Student: The target is a 3-hydroxyacyl-ACP dehydratase from Tumebacillus, with this sequence: MDVKSILPHRAPFLFVAEVVEILPMERAEAISNLPSEAVQDNTVPLWYAAEFLAQTGALAVLAGRPGGERTLMTGIEGMRLLTEVPADRPLRAEVTVLGEKRGMGKRRGQVWQGATLVAEGVIWYARTWS

The starting binder is this nanobody: QVQLVESGGGLVQAGGSLTLSCVASGRTSDIILMGWFRQAPGKEREFVAAISWRRGRTNYADSVKGRFTISRDDAKNTVYLQMNSLKPEETAVYYCAAFGVRIGPGGLIPKWYWGQGTQVTVSS

Folding the sequences together gives this model.
Amino acid sequence: MDVKSILPHRAPFLFVAEVVEILPMERAEAISNLPSEAVQDNTVPLWYAAEFLAQTGALAVLAGRPGGERTLMTGIEGMRLLTEVPADRPLRAEVTVLGEKRGMGKRRGQVWQGATLVAEGVIWYARTWS
Amino acid sequence: QVQLVESGGGLVQAGGSLTLSCVASGRTSDIILMGWFRQAPGKEREFVAAISWRRGRTNYADSVKGRFTISRDDAKNTVYLQMNSLKPEETAVYYCAAFGVRIGPGGLIPKWYWGQGTQVTVSS
Repeated sequence: MDVKSILPHRAPFLFVAEVVEILPMERAEAISNLPSEAVQDNTVPLWYAAEFLAQTGALAVLAGRPGGERTLMTGIEGMRLLTEVPADRPLRAEVTVLGEKRGMGKRRGQVWQGATLVAEGVIWYARTWS
Repeated sequence: QVQLVESGGGLVQAGGSLTLSCVASGRTSDIILMGWFRQAPGKEREFVAAISWRRGRTNYADSVKGRFTISRDDAKNTVYLQMNSLKPEETAVYYCAAFGVRIGPGGLIPKWYWGQGTQVTVSS
């Protein structure tokens, strides 16, 4: 399955089970629901990791500018799985905001399972109004 | 529902210092971070400083780094902003803010809580 074919058109499932930390316009950290609740396979596909990072990272961006803003993922860069990722264990996301100009920016993401880095990439975003 | 009450604003000469306090009450279990925003006349409300609720990590707007310090007292649900070397352009209403995320059937729902604001005036 092509990550680009599913990311901009997928309705958001809620992948975040717990928000661990938010620093406005700097970073966010979250724990996922069990991926097996959202995927049929025994392993986590790349699109799940990308969406989990997107949901997690949006919180840091929204925390920096109060109001009715939302964010939209506008692209990905270098997003990859570093290993096979079992779907029967939760994931942990760490997202760092790299910068923003004119309401558009990028975030670096890392996905962990236990002590293992299992996915990484850069997510481009734009602020929108709901 | 969370209620935030600021105190400590006032008039101070340029180069001076002031400490703001913010007490949180009510249902605080949803709070992920607390912080301060400010709004000068005719300008948008802007971020000043934040502290993450559980780990106590801090970050600051570039314009205040090295001069302002945010801290908290967990036992009192209180956040402090120590402001040193104040400049006249920092005259503003300072708002305590709390940010929470409710996770439920509607998804991730960000929720802001605001204090009433406290005036800080820095005279030249």

How does it sit on the target?

Tutor: All structures and binding effects here are computed, not measured. Numbering is sequential along each chain, and residues are the binder's unless marked as the target's.

The nanobody covers a strand and a nearby helix. In CDR1, Ile32 and Leu33 rest against target Ile22. In CDR2, Ser52, Arg55 and Arg57 surround target Glu21, Arg54 pairs with target Glu18, and Ala50 meets target Pro24. CDR3 spreads hydrophobic side chains over target Leu14, Val16, Val19, Leu59 and Ala63, while framework Phe37 and Trp114 reach target Pro66.

Student: What does Leu33Ala/Ile109Asn do?

Tutor: It is expected to help, and becomes the parent sequence. Leu33 touches target Ile22 and Pro24, whereas alanine keeps only the proline. CDR3 position 109 has no stable contact either way. Elsewhere, Ser52 gains target Leu23 and Phe37 gains target Gly64, though Glu44 loses a salt bridge to target Arg65. The smaller alanine may let the binder settle differently, but either edit could be responsible.

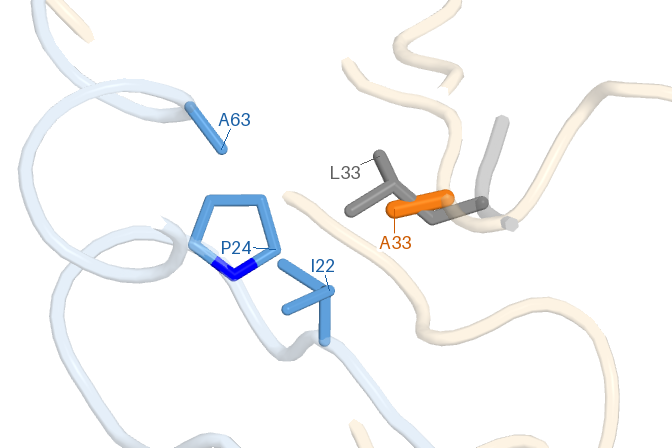
Leu33Ala, with the old side chain gray, the new one orange, and target Ile22, Pro24 and Ala63 blue. Only one of the repeated predictions is pictured each time, with dashes for its possible hydrogen bonds; the text goes by what most predictions agree on, which may be fewer bonds.

Student: What about Asn59Leu/Gly107Ser on that parent sequence?

Tutor: Predicted affinity is much lower. Asn59 in CDR2 lies against target Leu23 and Glu26 and hydrogen-bonds to the backbone of target Pro24, which a leucine side chain cannot do. Gly107 in CDR3 only grazes target Leu14, though its flexibility could matter. The mutant cannot be placed reliably, so these reasons are inferences.

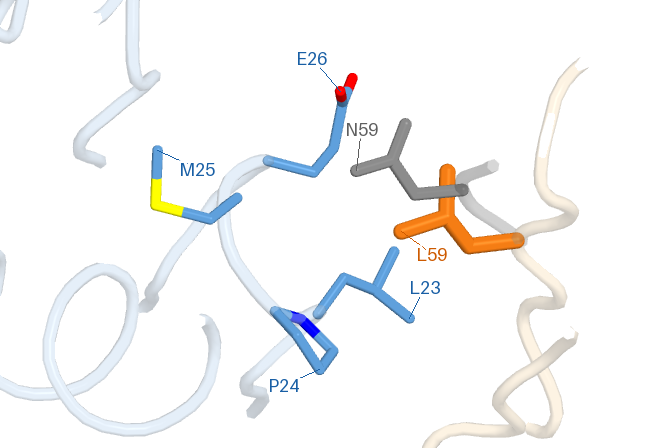
Asn59Leu beside target Leu23, Pro24 and Glu26.

Student: And Asn59Asp/Leu108Ser?

Tutor: The predicted effect is strongly negative, and no dependable binding arrangement emerges. Aspartate lacks asparagine's hydrogen-bond donor and would bring negative charge near target Glu26. In CDR3, Leu108 nestles among target Leu14, Val16 and Leu59, a greasy patch that small, polar serine would probably cover poorly.

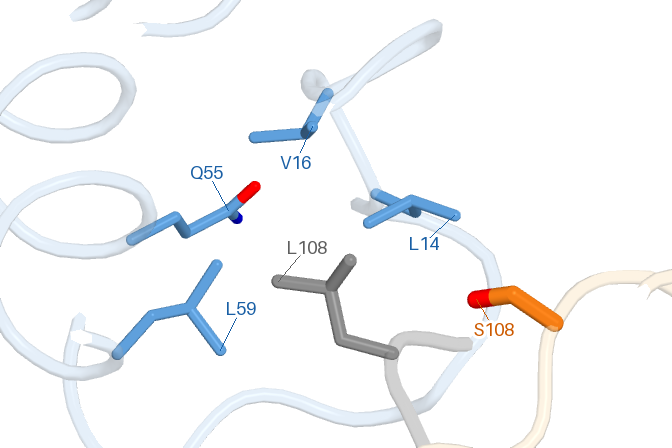
Leu108Ser, overlaid on the parent sequence's pose, near target Leu14, Val16 and Leu59.

Student: How does Arg54Leu/Gly106Asn fare?

Tutor: It underperforms badly in silico. In the parent sequence, Arg54 now hydrogen-bonds to the backbone of target Val19 and Val20. Leucine, with no polar group to offer, merely brushes the latter. CDR3 position 106 makes no lasting contact before or after, although replacing glycine might restrict the loop.

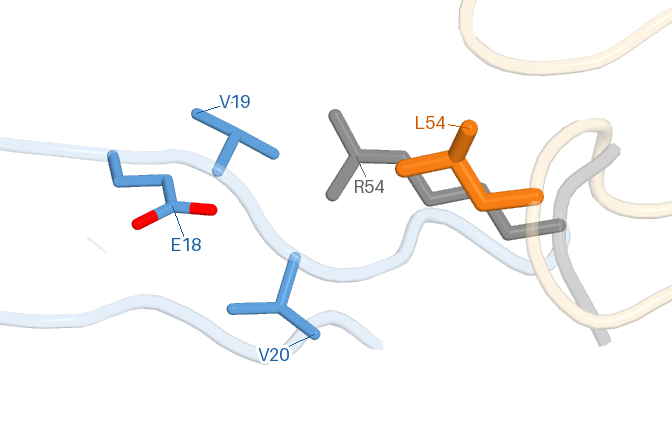
Arg54Leu next to target Glu18, Val19 and Val20.

Student: What happens with Ala50Leu/Arg55Gly?

Tutor: This CDR2 pair is expected to hurt greatly. Ala50 sits against target Pro24, where leucine may not fit. Arg55 forms salt bridges with target Glu21 and Glu29, despite the like charge of target Arg27 nearby, and glycine can supply neither. The mutant's placement is too uncertain to describe new contacts.

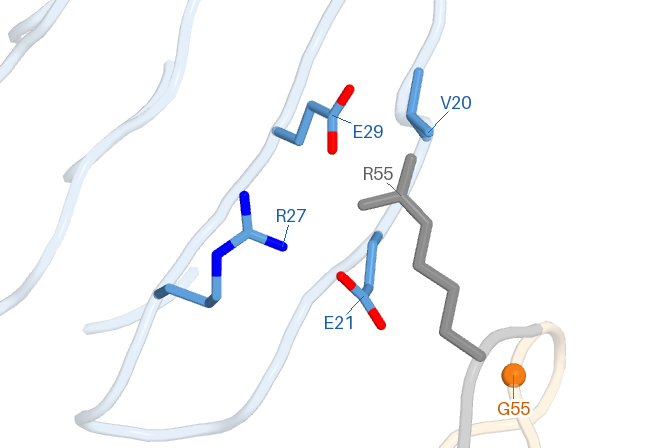
Arg55Gly with target Glu21, Arg27 and Glu29.

Student: And Ile32Val/Ile103Phe?

Tutor: Predicted affinity is lower. Shortening Ile32 keeps target Ile22 but gives up target Val19. In CDR3, Ile103 runs along target Val16, Ala17 and Glu18, whereas phenylalanine meets target Leu14 instead. Val101 also loses target Leu59. Both edits remain hydrophobic, which suggests that shape matters too.

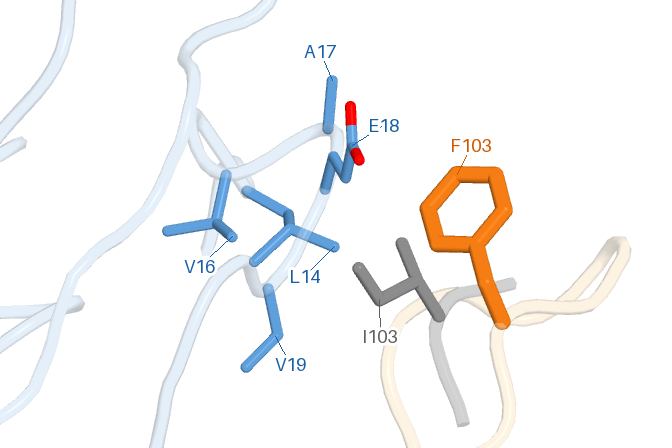
Ile103Phe among target Leu14, Val16, Ala17 and Glu18.

Student: What comes of Arg57His/Gly107Val?

Tutor: The mutant underperforms in silico. Histidine trades Arg57's salt bridge with target Glu21 for a hydrogen bond, and no longer touches target Arg27. Val107, like glycine, only skims target Leu14. The lost charge pairing may outweigh any relief from repulsion between the arginines, though CDR3 contacts with the helix also shift.

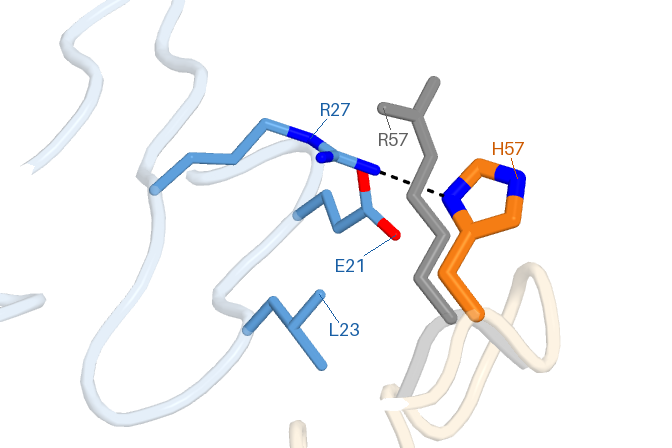
Arg57His near target Glu21, Leu23 and Arg27.

Student: How about Ala50Tyr/Leu108Ile?

Tutor: Its predicted affinity is far lower, with no trustworthy model of the complex. Tyrosine could crowd target Pro24, where alanine fits. Isoleucine branches closer to the backbone than Leu108 and might sit less well among target Leu14, Val16 and Leu59. The two effects cannot be separated.

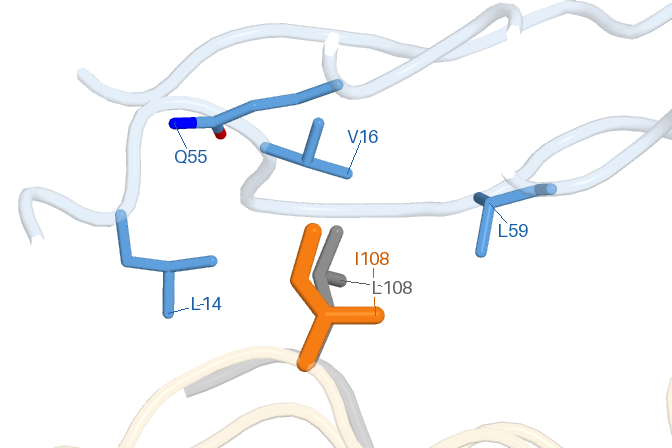
Leu108Ile facing target Leu14, Val16 and Leu59.

Student: What does Arg54Gly/Thr58Val do?

Tutor: The predicted effect is negative. Glycine loses Arg54's hydrogen bonds to the backbone of target Val19 and Val20 and makes no consistent contact instead. Position 58, also in CDR2, just grazes target Leu23 as either residue, so the missing bonds seem the likelier cause.

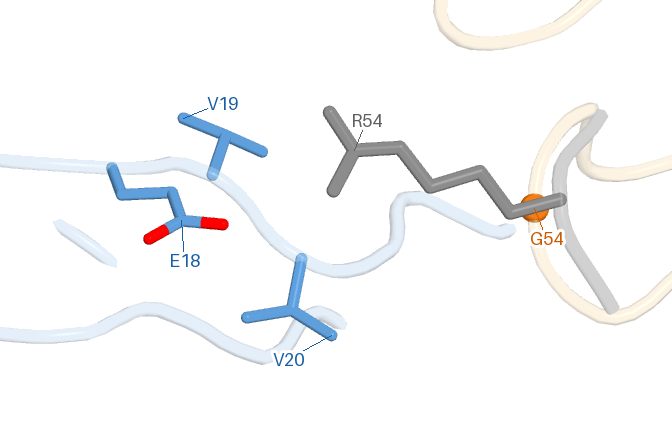
Arg54Gly alongside target Glu18, Val19 and Val20.

Student: And Ala33Val/Arg54Gln?

Tutor: That is expected to hurt. Valine keeps alanine's contact with target Pro24, but neighboring Ile32 loses target Val19. Glutamine can donate hydrogen bonds, yet here it only brushes target Val20, perhaps because it lacks arginine's reach.

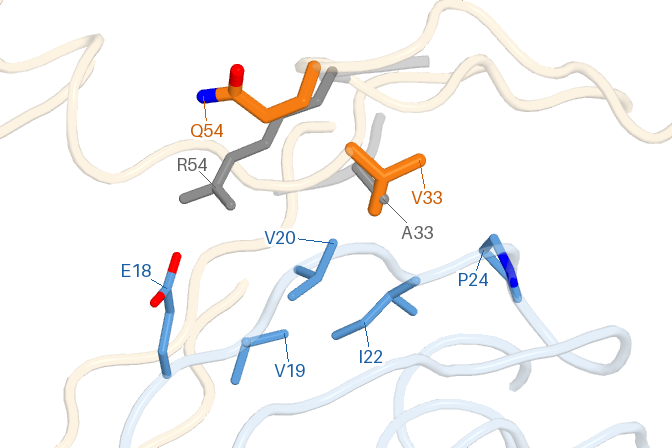
Ala33Val/Arg54Gln with target Val19, Val20, Ile22 and Pro24.

Student: What is the outcome for Ser52Tyr/Val101Leu?

Tutor: It underperforms by a wide margin in silico. Ser52 hydrogen-bonds to target Glu21 and tucks against target Leu23, a space probably too tight for an aromatic ring. Val101 in CDR3 touches target Val19 and Leu59, where leucine also adds bulk. Without a reliable structure for the mutant, crowding remains a guess.

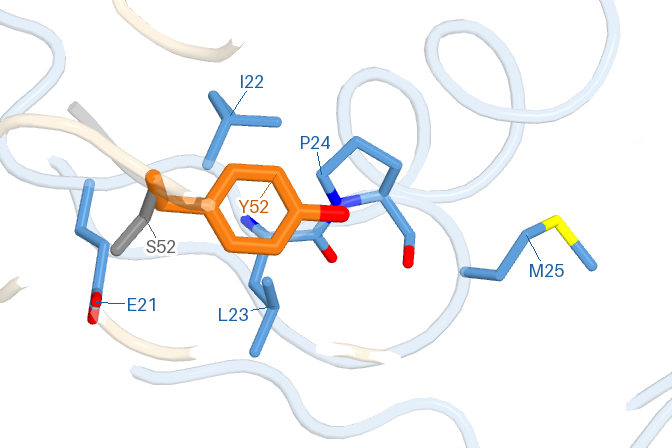
Ser52Tyr, overlaid on the parent sequence's pose, beside target Glu21, Leu23 and Pro24.

Student: What about Gly106Leu/Leu108Ala?

Tutor: Predicted affinity is lower. Ala108 keeps target Val16 and gains a backbone-to-backbone hydrogen bond with target Phe13, but lets go of target Leu14 and Leu59. Leu106 makes only glancing contact with target Phe13 and Leu14. These additions apparently fail to replace the lost hydrophobic packing, and Val101 and Ile103 shed contacts as well.

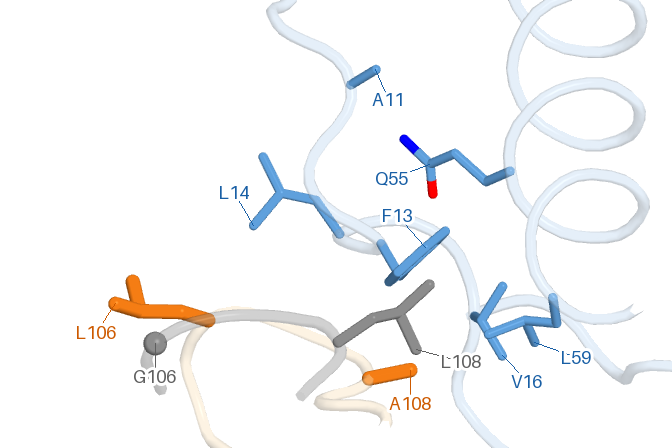
Gly106Leu/Leu108Ala near target Phe13, Leu14, Val16 and Leu59.

Student: How does Ala50Pro/Arg54His compare?

Tutor: Its predicted effect is negative. Proline keeps target Pro24 and adds target Leu23, but Ser52 and Asn59 both lose that leucine. Histidine scarcely reaches target Val20 and lacks Arg54's bonds to the target backbone. A new hydrogen bond from Asn59 to target Glu26 seems insufficient to compensate.

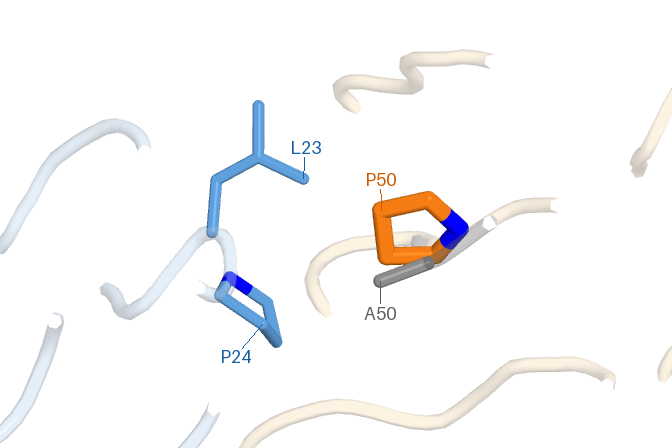
Ala50Pro against target Leu23 and Pro24.

Student: And Ala50Ser/Ile103Val?

Tutor: This is expected to hurt severely, and the mutant has no convincing placement. Serine would put a hydroxyl against nonpolar target Pro24, while valine shortens the side chain lying along target Val16, Ala17 and Glu18. Those contacts do not readily explain so large a loss from such modest edits.

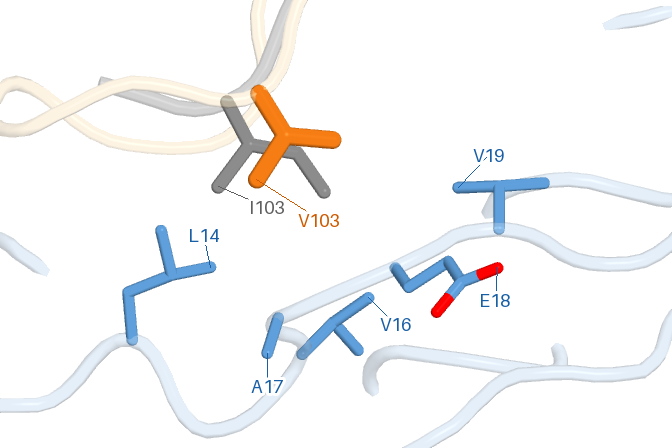
Ile103Val beside target Val16, Ala17 and Glu18.

Student: What happens with Phe99Ile/Pro110Leu?

Tutor: It outperforms in silico, so both CDR3 edits join the parent sequence. Ile99 retains target Ala63 but gives up phenylalanine's contact with target Ile22. Pro110 has no stable contact, whereas leucine lies against target Leu62 and Ala63 on the helix. That added hydrophobic coverage plausibly helps, although neither edit is tested alone. Framework Phe47 also regains target Pro24 as Ala33 loses it, and Val101 leaves target Leu59.

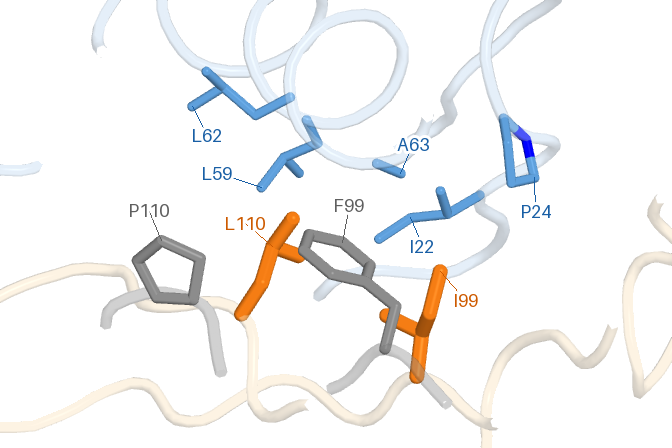
Phe99Ile/Pro110Leu with target Ile22, Leu62 and Ala63.

Student: From there, what does Arg54Ser/Gly106Asp do?

Tutor: Predicted affinity is lower. In this parent sequence, Arg54 only skims target Glu18, Val19 and Val20, and serine actually gains a hydrogen bond to the backbone of target Val20. Position 106 still has no steady partner. The contacts do not explain the loss, though making the binder more negative near an acidic strand might.

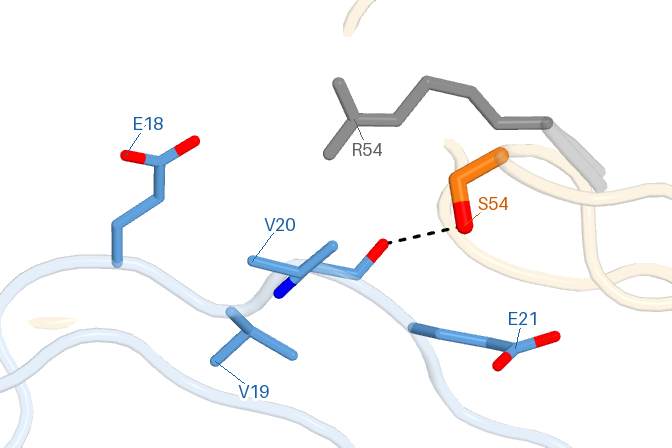
Arg54Ser next to target Glu18, Val19, Val20 and Glu21.

Student: And Arg54Ser/Trp112Ile?

Tutor: The predicted effect is negative. Serine again bonds to the backbone of target Val20. Trp112 in CDR3 spans target Ala63 and Pro66, but isoleucine reaches only the alanine, and Phe37 loses that proline too. The broad ring may matter, although Arg54Ser, shared with the previous mutant, could also be the cause.

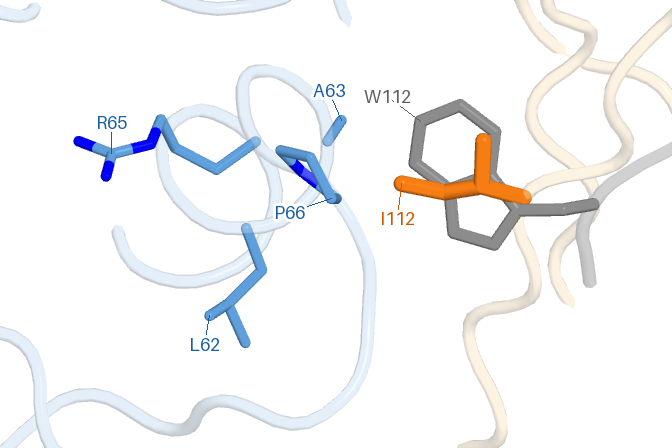
Trp112Ile near target Ala63 and Pro66.

Student: How about Arg55Tyr/Leu110Arg?

Tutor: It underperforms heavily in silico. Tyrosine rests on target Val20 and Glu21 but forfeits the salt bridges to target Glu21 and Glu29. Arg110 keeps target Leu62, loses target Ala63 and brings charge to a nonpolar surface. Either mismatch could contribute.

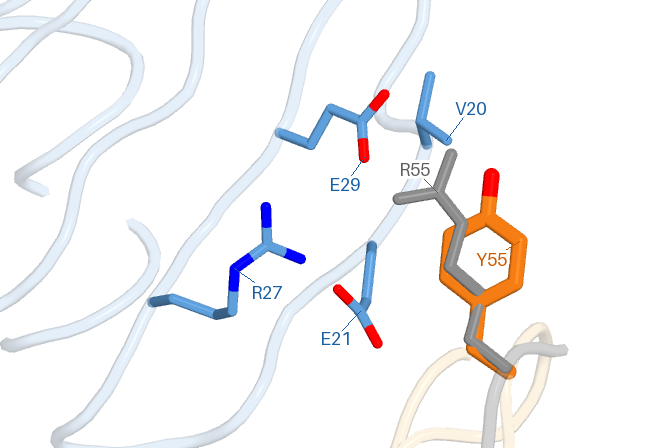
Arg55Tyr among target Val20, Glu21, Arg27 and Glu29.

Student: Which design is best overall?

Tutor: The one carrying Leu33Ala/Phe99Ile/Ile109Asn/Pro110Leu. Its predicted affinity is much higher than the starting design's, and its interface is modelled with moderate confidence.

Its sequence is: QVQLVESGGGLVQAGGSLTLSCVASGRTSDIIAMGWFRQAPGKEREFVAAISWRRGRTNYADSVKGRFTISRDDAKNTVYLQMNSLKPEETAVYYCAAIGVRIGPGGLNLKWYWGQGTQVTVSS

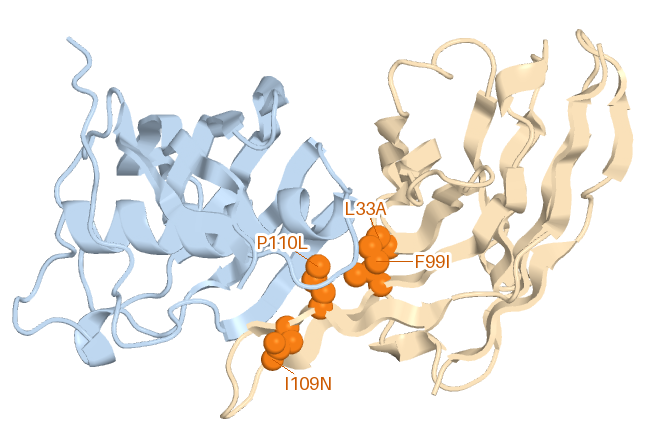
The final complex, with the target pale blue, the binder pale orange and side chains that differ from the start as orange spheres.

Student: So what does this target want from a binder?

Tutor: Because the edits come in pairs, lessons about single positions are tentative. Along the strand, the predictions favor a polar, positively charged CDR2: small Ser52 and cationic Arg55 and Arg57 around target Glu21, Asn59 bonding to the backbone of target Pro24, and arginine retained at 54. Near that proline, they favor compact alanines at 33 and 50.

Elsewhere they favor well-fitted hydrophobic side chains: Ile32, Val101 and Ile103 along the strand, Leu108 among target Leu14, Val16 and Leu59, and Ile99, Leu110 and Trp112 around target Ala63. They argue against bulk at 50 or 52, removing the CDR2 arginines, replacing Asn59, shrinking or reshaping Leu108, and placing a charge at 110 against the nonpolar face of the helix.